# Reshaping a nanobody against a DUF3223 protein

The target is a bacterial DUF3223 domain-containing protein.

Target sequence: MPAKPVEIGSLSFARKGDANDFFRDMLYKYELGDKVTSKDAEILTHLMHMHPEATEKIGPGIESFSVRTADYGTRCFWVNRVDGTTEKFSFRACY

Starting nanobody, numbered sequentially: EVQLVESGGGLVQPGGSLRLSCTTSTSIARIGAMGWYRQAPGKQRELVASIFRSGEIFYADSMKGRFTISRDNARNTVFLEMNNLTTEDTAVYYCNAWLRGGDDRFGFYWGQGTQVTVSS

Modelled complex:
């Protein structure tokens, strides 16, 4: 089947690979433990709502996002929730 | 300094309907999304539905088919129409909005909530 565009908020990518490159680049411009900028947080908020487990990941509400390690030491986005809890999510799972 | 004012809560019998409204003090153009969360007694607050600036809508899986979110841009108002209510829908319903990024005022904003009670 032909590649389908990926739409995330105002962003549009011709195919999944382009979106993967974009979010990998976003992820690696931060140091571990960094809170993402307001502009990136807006993009990640759109992305988070596309996750198949969005309801569970968002929980009581999004406060911010951070870059931290995940399983096996990989770099990952984390949602920081309004109740002080956190949860990791894979950007690849969102599209 | 965004204000969100919910209305339309109340007492309703099982099987009944309610329509919630949320009006924002800021221009809808500055809002990336608005939506509804709820918190039942003894439970964690949970997402119900969101409507994005684009018009795209998200519903939590358990709400599909019974709840409808909609928006009136001219009135800066978002609605939640709730049908076929059960006692498990009893909760405080909170309006939520997020401002679009691009300055230090980006953030997620909450109303004070409106009580919905479903009781036989």
């Amino acid at each position: 089947m032909p590649a389908k565009p990926v739409e995330i908020g105002s962003l549009s990518f011709a195919r999944k690979g382009d979106a993967n490159d974009f979010f990998r680049d976003m992820l690696y411009k931060y140091e571990l433990g960094d809170k993402v900028t307001s502009k990136d947080a807006e993009i990640l908020t759109h992305l988070m709502h596309m996750h198949p487990e969005a309801t569970e990941k968002i929980g009581p509400g999004i406060e911010s996002f951070s870059v931290r390690t995940a399983d096996y030491g990989t770099r990952c986005f984390w949602v920081n929730r309004v109740d002080g809890t956190t949860e990791k999510f894979s950007f690849r799972a969102c599209y | 300094e965004v204000q969100l004012v919910e209305s339309g809560g109340g007492l309703v019998q099982p099987g009944g309907s309610l329509r919630l409204s949320c009006t924002t003090s800021t221009s809808i153009a500055r809002i990336g999304a608005m939506g509804w969360y709820r918190q039942a007694p003894g439970k964690q607050r949970e997402l119900v539905a969101s409507i994005f600036r684009s018009g795209e809508i998200f519903y939590a899986d358990s709400m599909k088919g019974r709840f409808t979110i909609s928006r009136d841009n001219a009135r800066n108002t978002v609605f939640l129409e709730m049908n076929n209510l059960t006692t498990e829908d009893t909760a405080v319903y909170y309006c939520n909005a997020w401002l679009r990024g691009g300055d230090d005022r980006f953030g997620f904003y909450w109303g004070q909530g409106t009580q919905v009670t479903v009781s036989s």

Every structure and outcome here is a computational prediction, and no binding was measured.

## 1. G32Y/R105D

G32Y/R105D gives a predicted gain and becomes the baseline. In CDR1, G32 has no stable contact, whereas tyrosine lies against target E42 and H46 and hydrogen-bonds to the latter. Binder S50 and E56 also gain hydrogen bonds to target H49 and H46, respectively. Position 105 in CDR3 has no lasting partner either way, so the tyrosine is the likelier contributor.

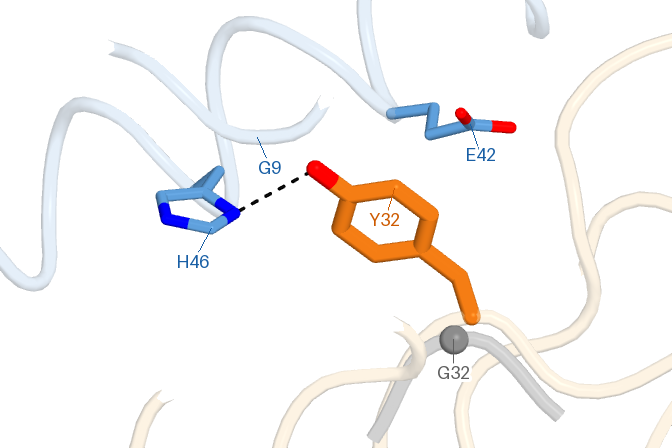
G32Y beside target E42 and H46, with the old side chain gray, the new one orange and target residues blue. Each close-up shows one of several predicted models, with close polar atoms joined by dashes; the description keeps to bonds found in a majority of the models.

## 2. Y32W/F58V/F106Y

Y32W/F58V/F106Y brings a large predicted loss. It alters Y32 and two other contacting rings: F58 in CDR2, on target H49 and A54, and F106 in CDR3, on target S38, A41 and E42. The variant cannot be placed reliably, so its new contacts are unknown.

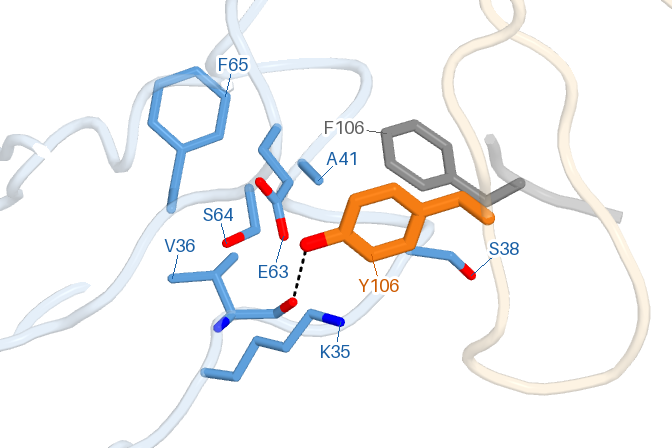
F106Y near target S38, A41 and S64.

## 3. Y32A/G101Y/F106L

With Y32A/G101Y/F106L, the predicted loss is large. Alanine still touches target E42 but falls short of H46. In CDR3, Y101 lacks glycine's backbone hydrogen bond to target E42, and L106 makes no lasting contact. Both loops seem to loosen their hold on the same helix.

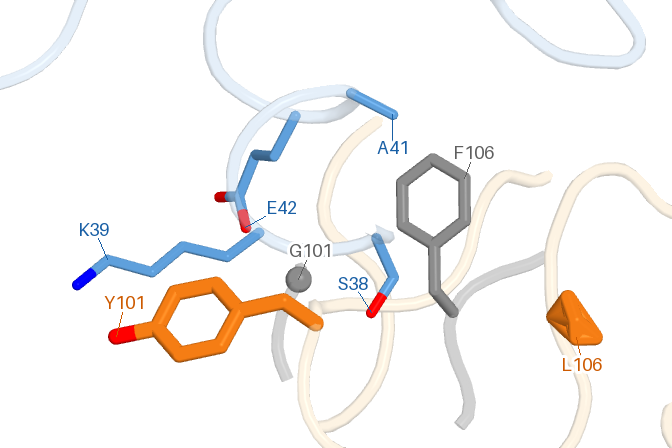
F106L and G101Y with target S38, K39, A41 and E42.

## 4. S50Q/G101W

A large predicted loss follows S50Q/G101W. In the baseline, these small residues hydrogen-bond to target H49 and E42, respectively. Bigger ones may not fit, though no dependable binding mode emerges to show it.

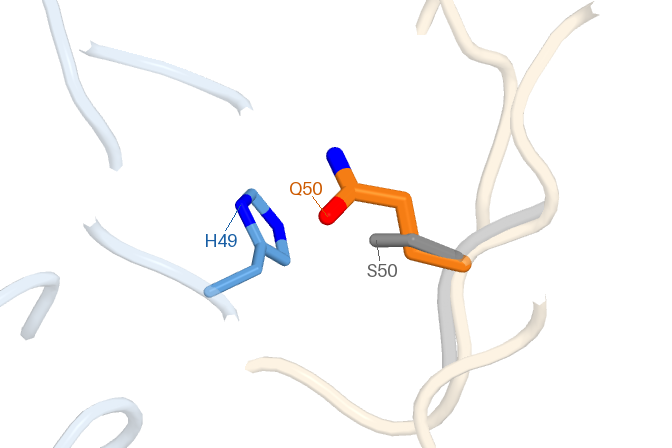
S50Q near target H49, with the variant overlaid on the baseline pose.

## 5. S50W/G101I

S50W/G101I also ends in a large predicted loss, with placement uncertain. Tryptophan removes the hydroxyl available to target H49, and branched isoleucine may restrict the CDR3 backbone near target E42.

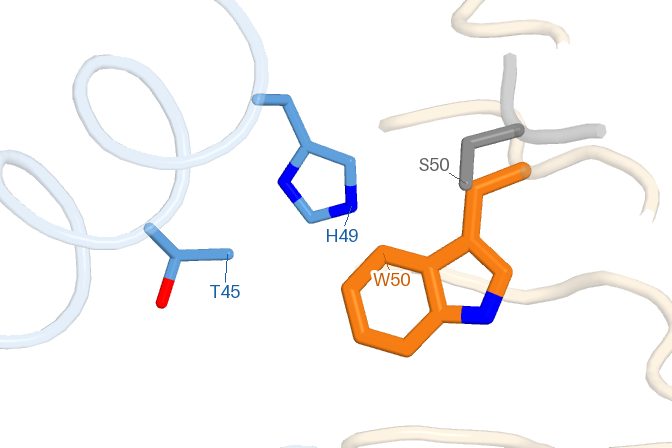
S50W beside target T45 and H49.

## 6. F52S/E56K/W98E

For F52S/E56K/W98E, the prediction is a large loss. Baseline F52 and E56 meet target H46, with F52 also on H49, while W98 covers target A41, T45 and I62. The variant docks differently: K56 and E98 form salt bridges with target E31 and R24, and S52 meets target Y28. These pairings apparently cannot replace the original interface.

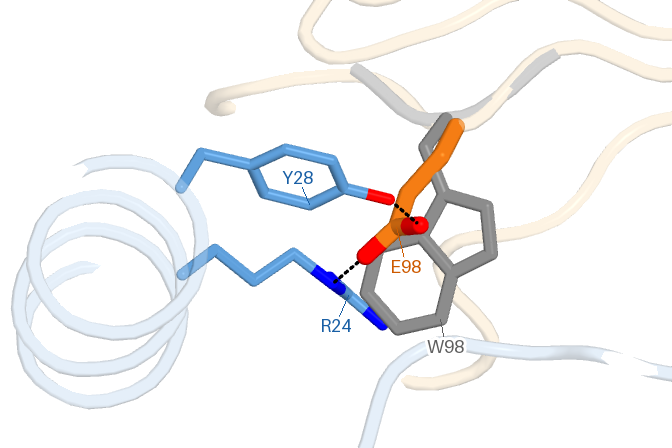
W98E with target R24 and Y28, the old binder superimposed on the new pose.

## 7. W98F/G102E

W98F/G102E leaves the prediction essentially unchanged, and the baseline stays. F98 rests on target A41 and E42 instead of A41, T45 and I62. E102 gives up glycine's backbone bond to target S38, and binder Y32 and G101 lose their hydrogen bonds too. Added contacts, including binder F52 on target T45, may compensate.

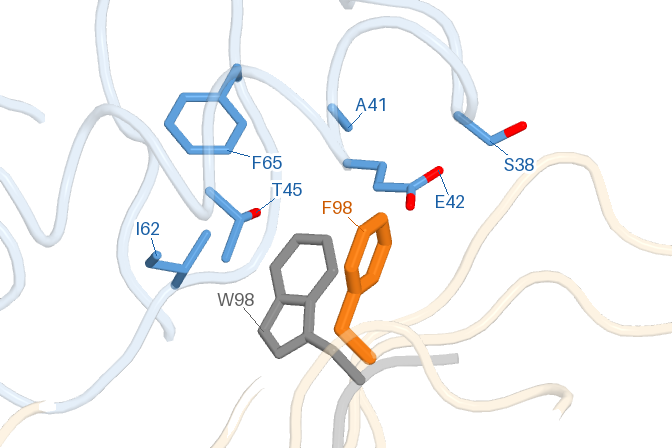
W98F among target A41, E42, T45 and I62.

## 8. F52H/G101H/D103E

F52H/G101H/D103E produces a large predicted loss and no trustworthy complex. D103 only grazes target S38, so the stronger suspects are the missing glycine and a more polar ring where F52 meets target H46 and H49.

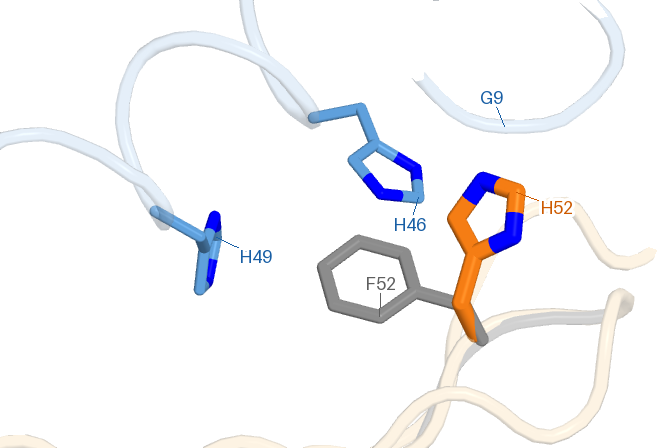
F52H near target H46 and H49, with the variant overlaid on the baseline pose.

## 9. E56N/R100Q/G102S

The swaps E56N/R100Q/G102S lead to a large predicted loss. They remove charges beside target H46 and E42 and replace a glycine whose backbone bonds to target S38. Weaker electrostatic pairing is plausible, but the modelled complex is too uncertain to confirm it.

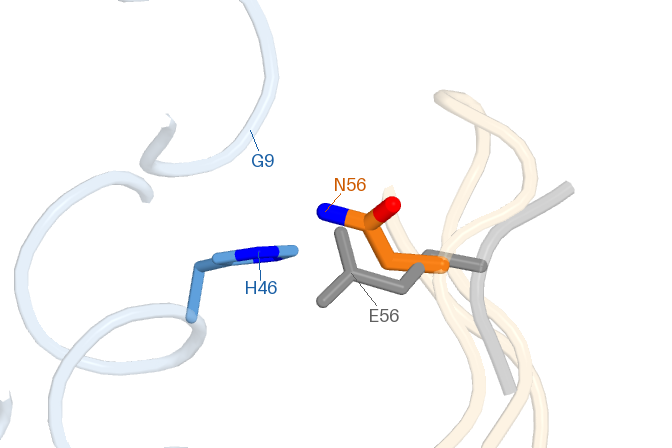
E56N with target G9 and H46.

## 10. F52Y/G101N/G102S

F52Y/G101N/G102S comes out as a large predicted loss, without a reliable docking position. It adds a hydroxyl to the ring facing target H46 and H49 and replaces the glycines bonded to target E42 and S38. Crowding or a stiffer CDR3 could be responsible.

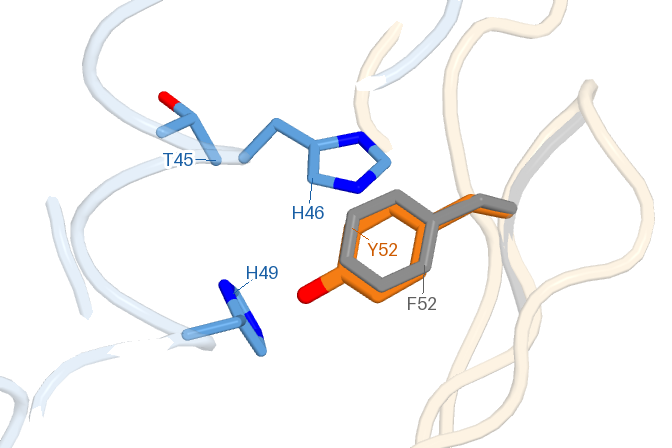
F52Y near target T45, H46 and H49, with the variant overlaid on the baseline pose.

## 11. F58I/G101S/F108Y

A large loss is predicted for F58I/G101S/F108Y. Beyond replacing G101, it removes the ring against target H49 and A54 and modifies the CDR3 ring on target I62. The new contacts are unresolved, leaving the cause open.

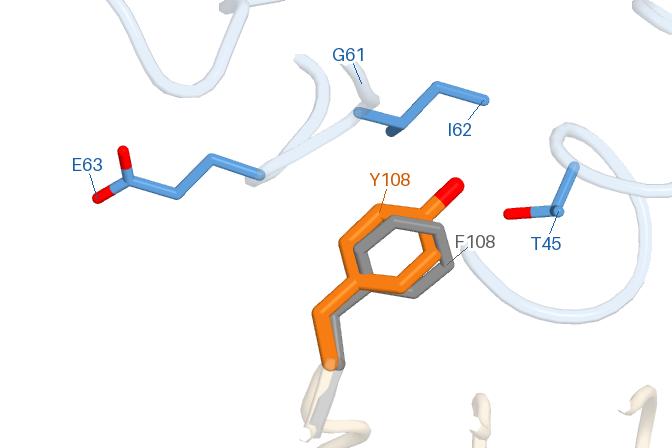
F108Y near target T45, I62 and E63, with the variant overlaid on the baseline pose.

## 12. Y32F/F106L/F108Y

Y32F/F106L/F108Y is predicted to be about neutral and is not kept. F32 loses the hydrogen bond but still lies on target E42 and H46, adding T45. L106 retains target S38 and E42, while Y108 shifts from target I62 to E63 and V82. Since F106L and F108Y are tolerated here, suspicion in variants 3 and 11 moves toward their companion swaps.

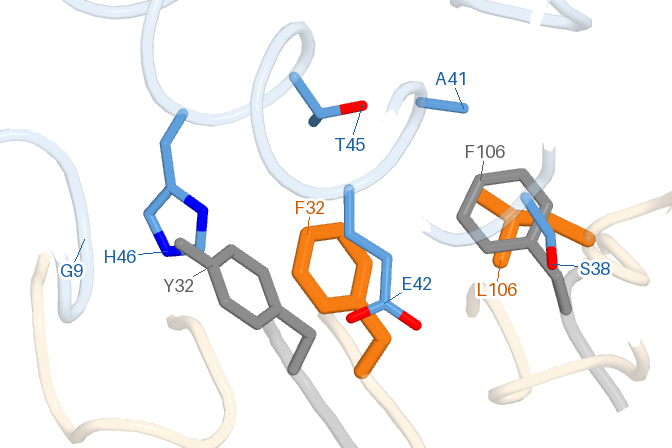
Y32F and F106L with target S38, E42, T45 and H46.

## 13. Y32K/F58Y/W98S

Y32K/F58Y/W98S incurs a large predicted loss, and no convincing arrangement forms. The swaps at 32 and 98 strip rings from the target helix spanning A41 to H46, probably sacrificing packing. The effect of F58Y, by target H49 and A54, cannot be separated out.

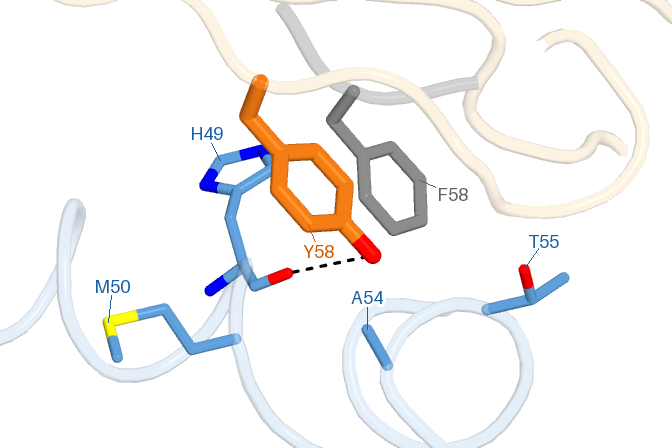
F58Y beside target H49, A54 and T55.

## 14. F52L/W98R

The pair F52L/W98R gives a large predicted loss. Leucine takes away the flat face against target H46 and H49, and arginine brings charge to a largely nonpolar patch at target A41, T45 and I62. Either could be costly, but the variant's geometry is unreliable.

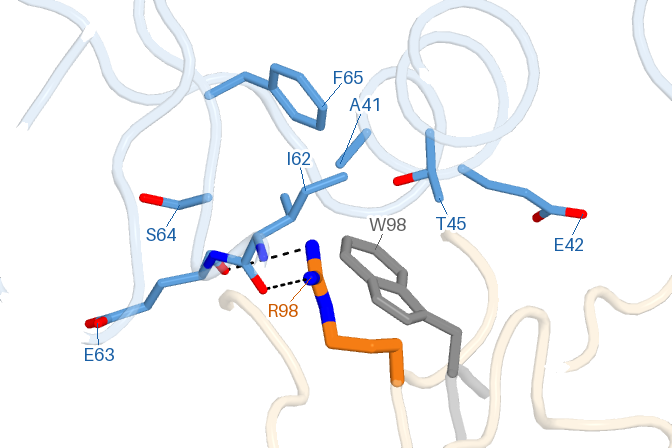
W98R among target A41, E42, T45 and I62.

## 15. Y32W/F106W

With Y32W/F106W comes a large predicted loss and no well-defined complex. The baseline rings already sit against the target between S38 and H46, so tryptophan may be too bulky. Variant 2 shares Y32W and this outcome, though neither isolates the swap.

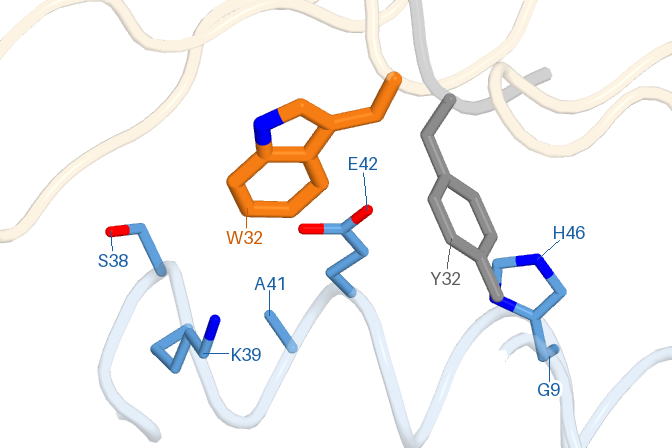
Y32W near target G9, E42 and H46.

## 16. A29S/A33L/W98F

A29S/A33L/W98F yields a predicted gain, and all three swaps carry forward. Neither CDR1 alanine has a stable contact; S29 still has none, while L33 brushes target T45 and H49. F98 again settles on target A41 and E42. Binder R100 now lies along target S38 and K39 and salt-bridges to E42, although binder R45 and G101 lose hydrogen bonds. W98F also appears in neutral variant 7, so it may need these partners, or G102E may have masked a benefit.

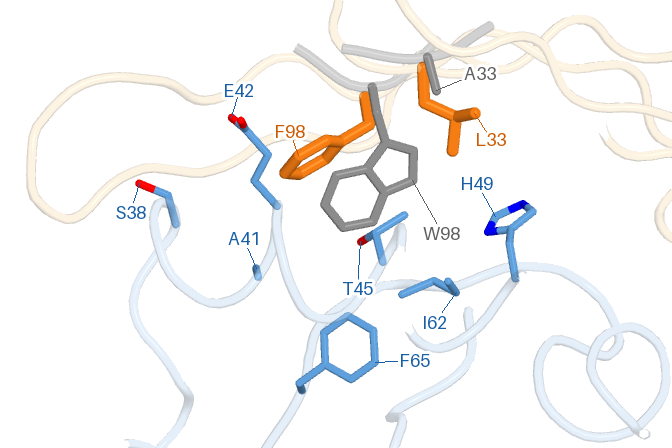
W98F and A33L with target A41, E42, T45 and H49.

## 17. E56D/D105N/F106D

E56D/D105N/F106D delivers a predicted gain over the updated baseline and is kept. The shorter D56 preserves the hydrogen bond to target H46 and also nestles against it. F106, by now resting on target S64, becomes an aspartate that hydrogen-bonds to target S38, a natural partner for a carboxylate. N105 loses a marginal contact with that serine, and binder R45 regains its bond to the backbone of target P60. Better polar fit is a reasonable reading, though no swap is isolated.

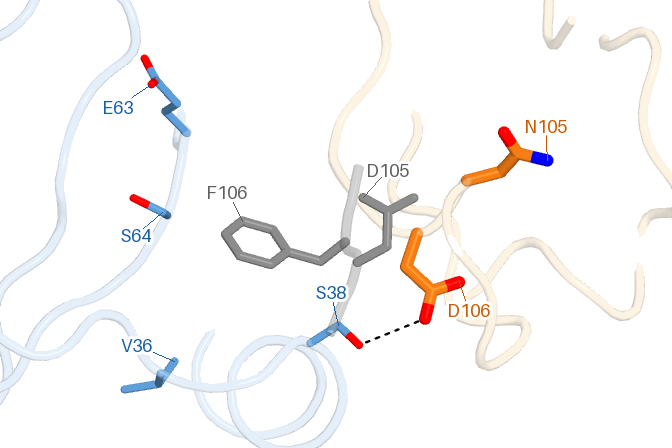
F106D and D105N near target S38, E63 and S64.

## The final design and what the target wants

Variant 17 is the best overall, carrying A29S/G32Y/A33L/E56D/W98F/R105N/F106D. It shows a large predicted gain over the start, with a confidently modelled interface.

Final sequence: EVQLVESGGGLVQPGGSLRLSCTTSTSISRIYLMGWYRQAPGKQRELVASIFRSGDIFYADSMKGRFTISRDNARNTVFLEMNNLTTEDTAVYYCNAFLRGGDDNDGFYWGQGTQVTVSS

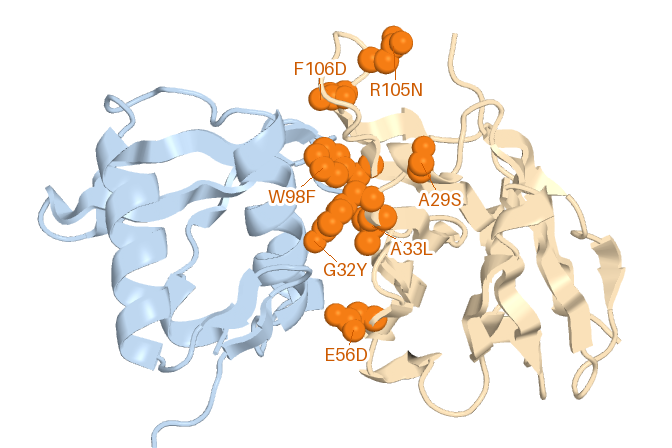
The final complex, with the target pale blue, the binder pale orange and side chains that differ from the start as orange spheres.

The predictions favor aromatic cover along the target helix from A41 to H49: tyrosine or phenylalanine at binder position 32, F52 and F58 by the histidines, and phenylalanine or tryptophan at 98. Binder F108 extends this cover from target T45 to I62 and E63.

Around these rings, they favor matched polar groups: binder S50 for target H49, an acid at 56 for H46, R100 for E42, and D106 for S38. Position 106 need not be aromatic. The framework, never varied here, supplies the rest, with Y37, Q44, R45 and W110 engaging target I58, P60, G61, V82 and D83.

The predictions disfavor variants with tryptophan or a nonaromatic replacement at 32, a charged or small polar residue at 98, bulk at 50, or substitutes for F52 and F58. Every variant replacing G101 also shows a large predicted loss. Its hydrogen bond is dispensable, so glycine's size or flexibility probably matters more. Because all swaps were made in combination, these preferences for individual positions remain inferences.